Mutating a minibinder against a Roseburia PTS transporter subunit

A lone tyrosine sits near the C-terminal end of the target, subunit IIA of a PTS lactose/cellobiose transporter from Roseburia. It borders a helical surface rich in leucine, with charged residues around the edges. The binder was a helical protein of 80 residues. All structures here were computed, and each reported effect rests on a model's assessment of the interface, not on an experiment.

Target sequence: MDHSEECMEMIANAGEAKTLALNALSLAGQGAFKEAEKVLQDSEDALNKAHAAHTKLLFCEAQEEDLKVTLLMMHAGDHLNSADTIKVLVEELIRVYKQTKKGEK

Starting binder: GKETKQERLMRIYDARERGNVRIVVELIFSVIKDIIDNSGDDSISDAAYEFEDKVMDSDDPTLEEVLKLFREFVDKIREN

This is the structural model for those sequences.
Amino acid sequence: MDHSEECMEMIANAGEAKTLALNALSLAGQGAFKEAEKVLQDSEDALNKAHAAHTKLLFCEAQEEDLKVTLLMMHAGDHLNSADTIKVLVEELIRVYKQTKKGEK
Amino acid sequence: GKETKQERLMRIYDARERGNVRIVVELIFSVIKDIIDNSGDDSISDAAYEFEDKVMDSDDPTLEEVLKLFREFVDKIREN
């Protein structure tokens, strides 16, 4: 059973989620908090797509008696974990920016 | 003995995890420095130095350890 499509969806969407989260952090550092929040929502949407692909993979795993974990699956999982971590961190850093009243607005 | 392709890729993934911790630390330090540069609050600077010292004194800290230390920093600046 070839699960590469799900893995590639995980990798692509996790990468997009990370890029968008870092863009949101940069906007927050400039004081553009409304823009940062919009971009952070786009990051969450991408992350949700990555998690949906991961859920499909887990469902396929539960149905297969002889599932072989590939290096691509491990790579995709690593990207998803990294994206989750970065998104949570960026949310915290944006909150710190807001609490110190950095930048405009 | 020769290392298999899978063993080499596992070492690459482990090195990437350590790289992720470094990126997290760099992001936190960057934001903290930005805040300090635009503040005059010595209590923020003191808390930041304490956080930095704890991270730098840790030998190969895990992500959970870094985030725990960061949370302590945030709590300290909120108290002031």

In the starting model, V24, L27, I28 and V31 on the binder's first helix covered target L22, L25, L89 and L93, while binder D34 and I35 met the tyrosine, Y97. Binder R16 formed a salt bridge with target D78, and the third helix added L63 and F70. Each trial was compared with the incumbent, the best design up to that point.

Trial 1 combined Q6A/L9H/I28V and was predicted to weaken binding. Binder L9 had rested on target L71 and binder I28 on target L89, while position 6 had no steady partner. The mutant could not be placed reliably on the target. Thinner hydrophobic packing is a possible cause, but no single mutation could be blamed.

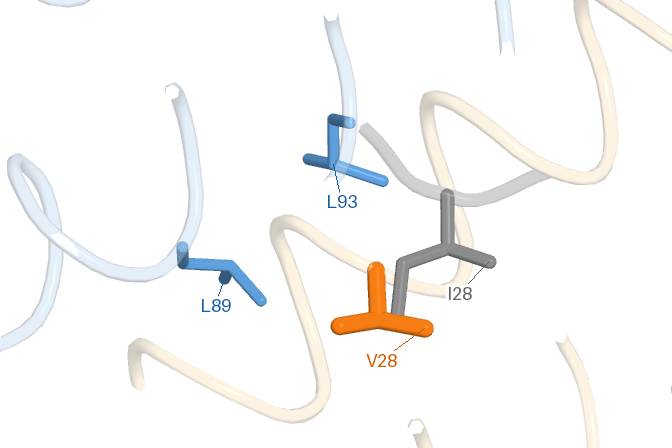
I28V near target L89 and L93, with the old side chain gray, the new one orange and target residues blue. Dashes in these pictures mark polar contacts in a single prediction; a bond that most other predictions lack is treated as absent in the text.

In trial 2, R78I was predicted to be harmless. The arginine, on the binder's third helix, had only grazed target Q99, and isoleucine packed against it. Closer contact with this polar residue brought no evident gain, so the starting design stayed.

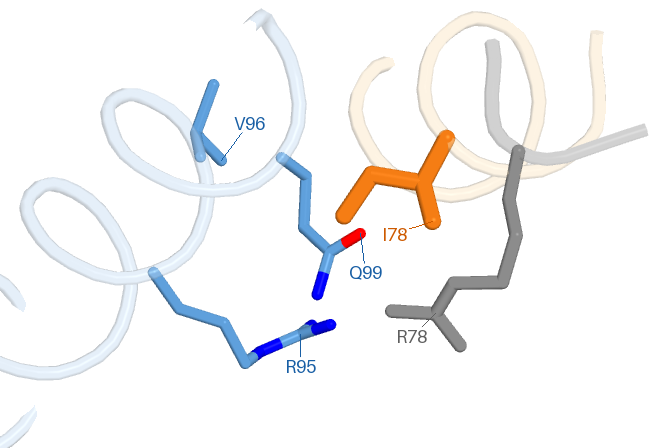
R78I beside target R95, V96 and Q99.

V31L/F70L, in trial 3, was expected to reduce affinity sharply. Binder V31 had nestled among target L25, L93 and Y97, and binder F70 had reached L93 from the third helix. No dependable model of the complex emerged. A longer side chain at 31 may have crowded this patch, or losing the ring at 70 may have left it uncovered.

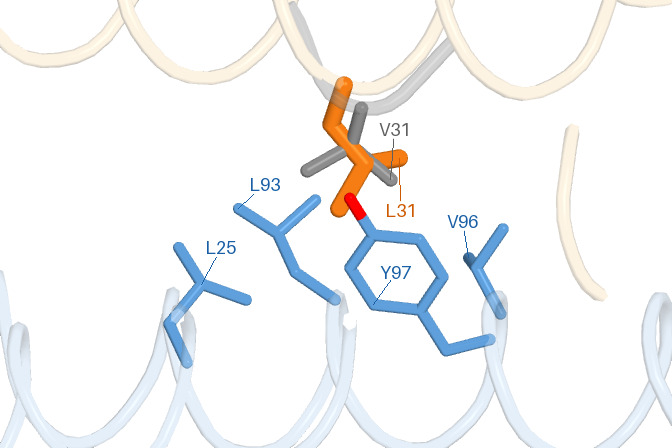
V31L among target L25, L93, V96 and Y97.

Trial 4 tested D34E, which ranked lower. The binder's aspartate had lain against target Y97 and hydrogen bonded to it, whereas the mutant's binding position was uncertain. Glutamate keeps the charge and adds one methylene, which suggests that the reach of this side chain mattered.

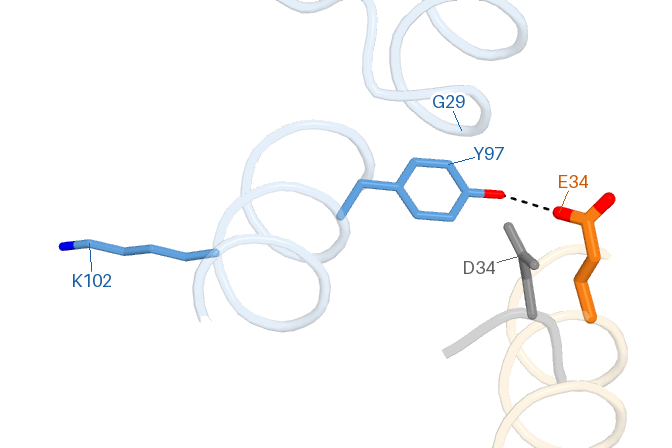
D34E with target G29, Y97 and K102.

For N20R/V74L, in trial 5, the prediction was little change in affinity. Binder N20 had brushed target S82, and arginine skimmed N81, S82 and T85 without settling. Leucine at binder position 74 packed on target V96, which valine had scarcely reached. Meanwhile, binder L9 and Y13 lost their packing on target L71 and M74, so gains and losses may have cancelled. Neither mutation was kept.

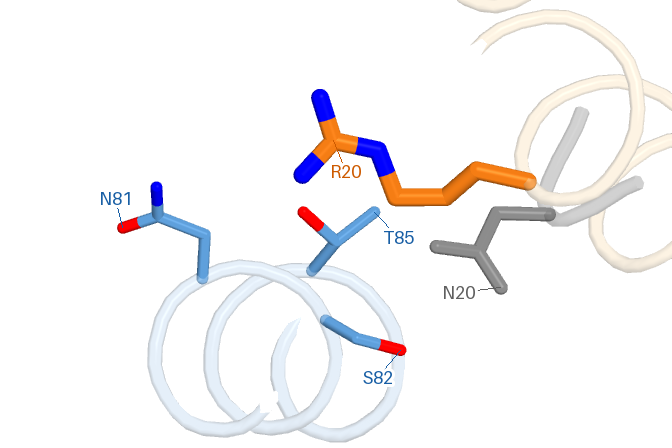
N20R near target N81, S82 and T85.

Trial 6 introduced N20Q/L67M and was predicted to strengthen binding. Glutamine packed against target S82 and methionine against target L89, where the old residues had made only glancing contact. Binder F70 also gained target L89 and E92, and binder I77 gained target V96. Longer, flexible side chains plausibly closed small gaps, though their separate effects were unknown. This design became the incumbent.

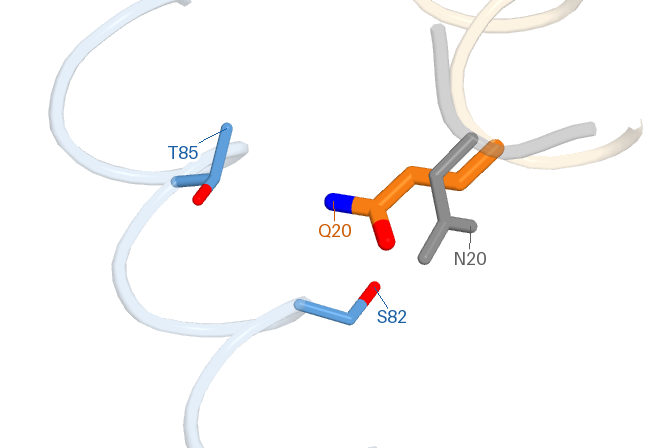
N20Q beside target S82 and T85.

I35H, in trial 7, was predicted to be very harmful. Near the end of the binder's first helix, isoleucine had fitted against target V96, Y97 and T100. With histidine, the model found no convincing way to dock the binder. A flat, polar ring was probably a poor substitute for a branched hydrocarbon in this largely nonpolar niche.

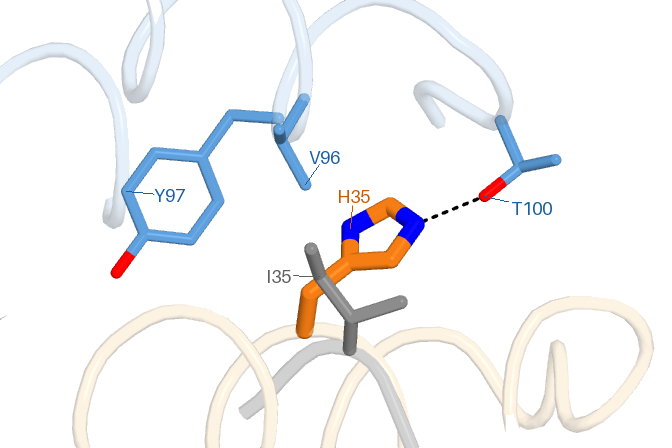
I35H with target V96, Y97 and T100.

Trial 8 made the single mutation I23E, which was expected to enhance affinity. The isoleucine, on the binder's first helix, had lacked a consistent partner. Glutamate formed a salt bridge with target K18 and packed on target I86, although binder L9 lost target L71. Glutamate seems suited to this boundary, since its methylenes can cover a hydrophobic residue while its carboxylate reaches a lysine. I23E joined N20Q/L67M in the incumbent.

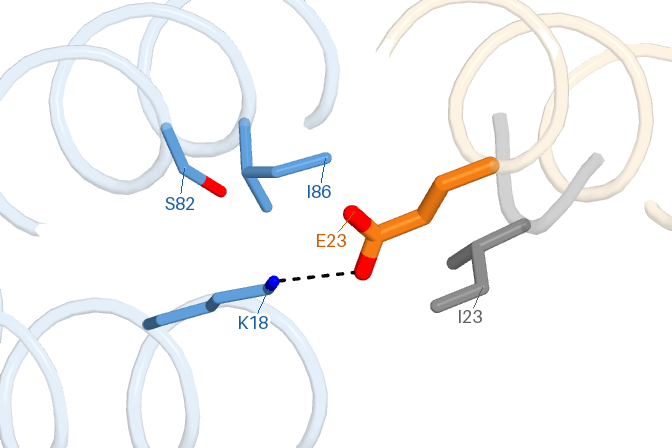
I23E near target K18, S82 and I86.

Y13Q/E23L/I77V ranked lower in trial 9. Leucine at binder position 23 preserved the packing on target I86 but gave up the salt bridge to K18. Neither residue at binder position 13 held a steady contact, both at 77 touched the target only lightly, and binder V74 gained target V96. The lost charge pair was the likeliest cause, in line with trial 8, although it was not isolated here.

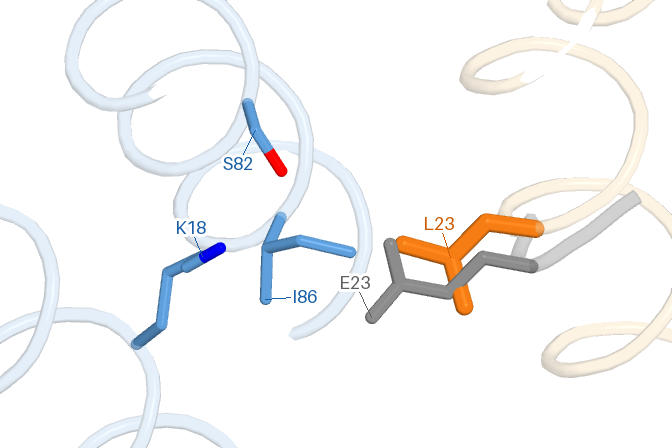
E23L near target K18, S82 and I86.

In trial 10, G19R left predicted affinity about the same. Neither glycine nor arginine at this spot on the binder's first helix engaged the target consistently. The added charge apparently had nothing to pair with, and it was not carried forward.

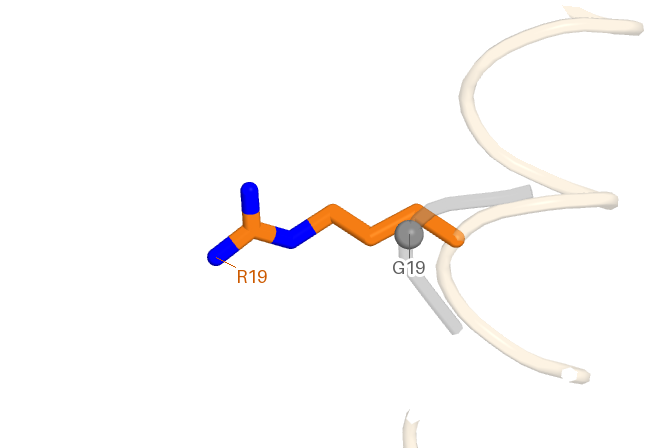
G19R, with no target residue close enough to be drawn.

Trial 11 brought together E23I/V31M/I35A and was predicted to weaken binding greatly. The mutations removed the acid paired with target K18, lengthened the side chain facing target L25, L93 and Y97, and shortened the one facing target V96, Y97 and T100. The resulting complex was too uncertain to interpret. Any of these changes could have contributed.

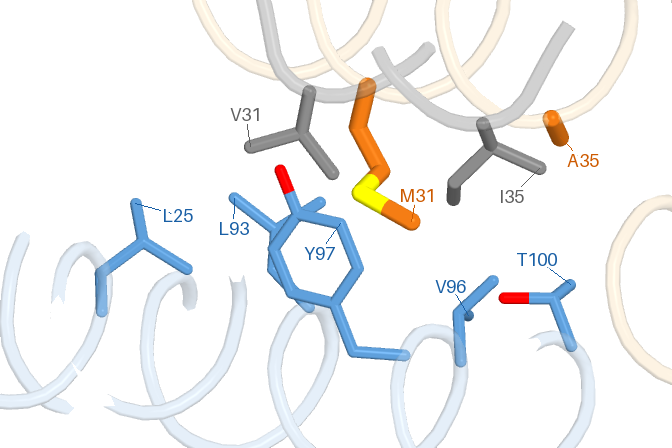
V31M and I35A with target L25, L93, V96, Y97 and T100.

I44A, in trial 12, was predicted to be harmless. Isoleucine on the binder's second helix had packed on target T100, which alanine hardly reached, and binder I35 also slipped off target Y97. The contacts did not explain why these losses cost so little. The incumbent was unchanged.

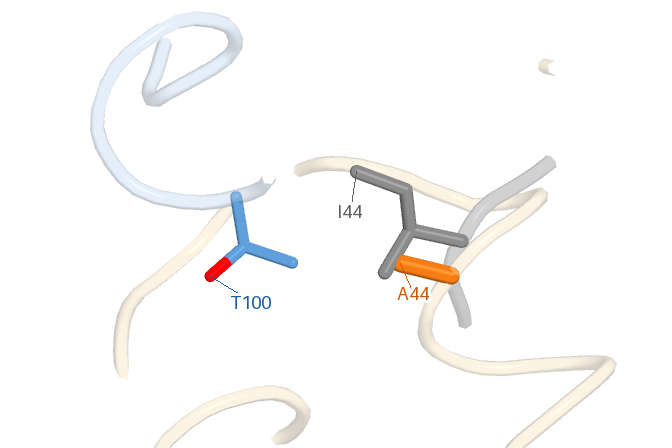
I44A beside target T100.

Trial 13 combined I28T/R71Y/N80Q and ranked far higher. Binder R71 had made no lasting contact, but tyrosine there packed against target E92. Threonine at 28 only brushed target L89 and L93, where isoleucine had packed on L89, and the binder's terminal residue 80 stayed unengaged. Away from the mutations, a binder loop took hold: the backbone of G40 hydrogen bonded to target K101, and D41 packed on target T100 and hydrogen bonded to the K101 backbone. Binder I35 lost target V96, and binder L63 lost target T85. The binder may have shifted into a better fit, but no one mutation could be credited. All three entered the incumbent.

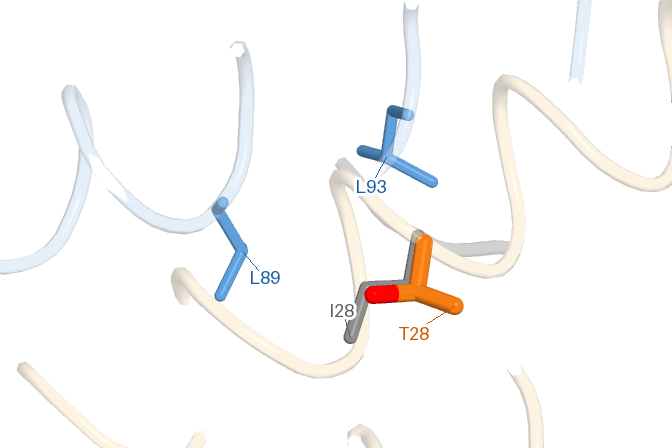
I28T near target L89 and L93.

With S39N/R78E, trial 14 was expected to reduce affinity considerably. In the incumbent, binder R78 now formed a salt bridge with target E92, and glutamate paired with target R95 instead. Binder position 39 went from grazing target K101 and K102 to grazing T100 and K101. The contacts of binder G40 and D41 disappeared, and either mutation might have dislodged that loop.

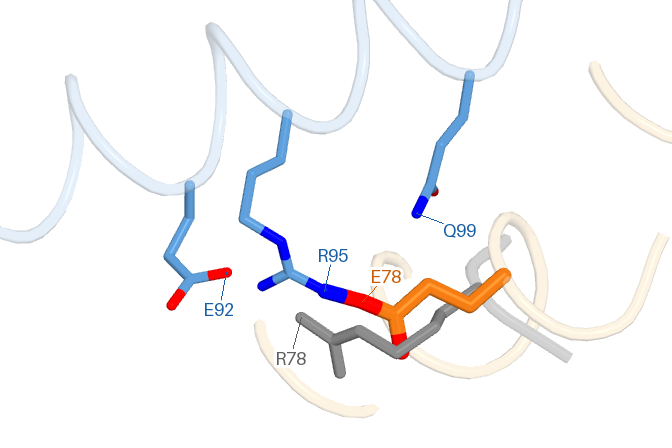
R78E with target E92, R95 and Q99.

Trial 15 tested I35V, which was predicted to be very harmful. Isoleucine had touched target Y97 and T100, but valine kept only T100. Binder T28 gained packing on target L89, while binder G40 and D41 again let go. Valine is just one carbon smaller, so together with the histidine result this suggested a need for both the length and the nonpolar shape of isoleucine.

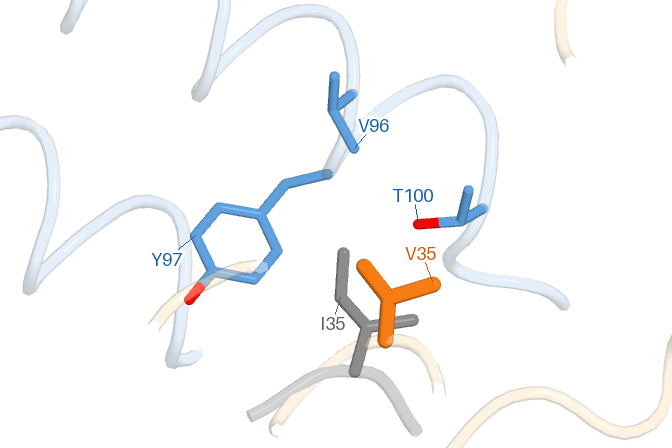
I35V with target V96, Y97 and T100.

In trial 16, R78E alone ranked far lower. Glutamate traded the salt bridge with target E92 for one with R95, and it packed on and hydrogen bonded to target Q99. Binder Q20 gained a hydrogen bond to target T85, and binder T28 packed on target L89. Yet the G40 and D41 contacts vanished, so S39N was not needed for the loss seen in trial 14. The charge reversal may have drawn the binder into a position that released the loop. R78I had been tolerated in trial 2, but the arginine had then had no salt bridge to lose.

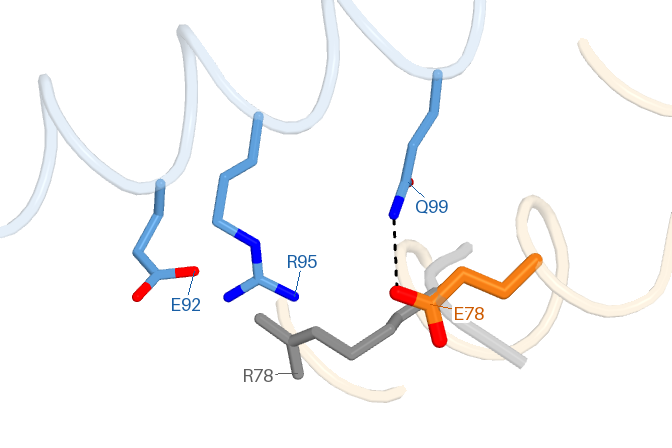
R78E with target E92, R95 and Q99.

The best design was the one from trial 13, carrying N20Q/I23E/I28T/L67M/R71Y/N80Q. It ranked far higher than the start, and its interface was predicted with confidence.

Final binder: GKETKQERLMRIYDARERGQVREVVELTFSVIKDIIDNSGDDSISDAAYEFEDKVMDSDDPTLEEVMKLFYEFVDKIREQ

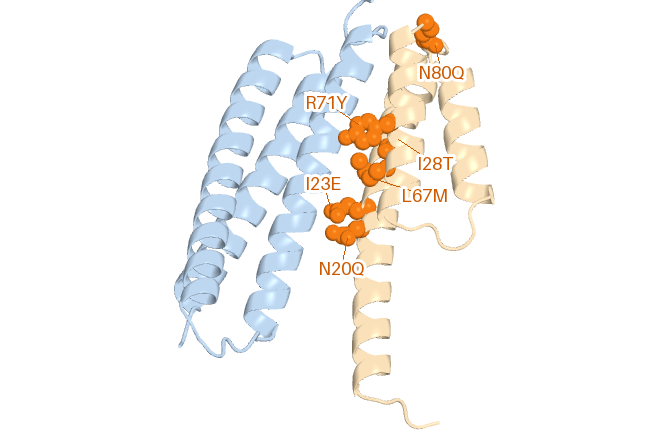
The final complex, with the target pale blue, the binder pale orange and side chains that differ from the start as orange spheres.

For this target, the predictions favor a nonpolar cover over L22, L25, L89 and L93, supplied by binder V24, L27, V31, M67 and F70. Around target Y97, they favor a short acid at binder position 34, which also paired with target K102 in the final model, and isoleucine at 35, which also reached target T100. Just beyond, the binder's G40 and D41 loop held target T100 and K101, and every variant that lost this hold ranked far lower.

At the edges, the predictions favor complementary charges: binder R16 for target D78, binder E23 for target K18 and binder R78 for target E92, with binder Y71 packed alongside E92. They argue against lengthening the binder's acid at 34, placing a smaller or polar residue at 35, or reversing the charge at 78. Larger residues at 31 and hydrophobic replacements for E23 also fared poorly, though only in combinations. New contacts were not enough in themselves, and the models preferred designs that added them while preserving the fit around the target's tyrosine and the loop beyond it.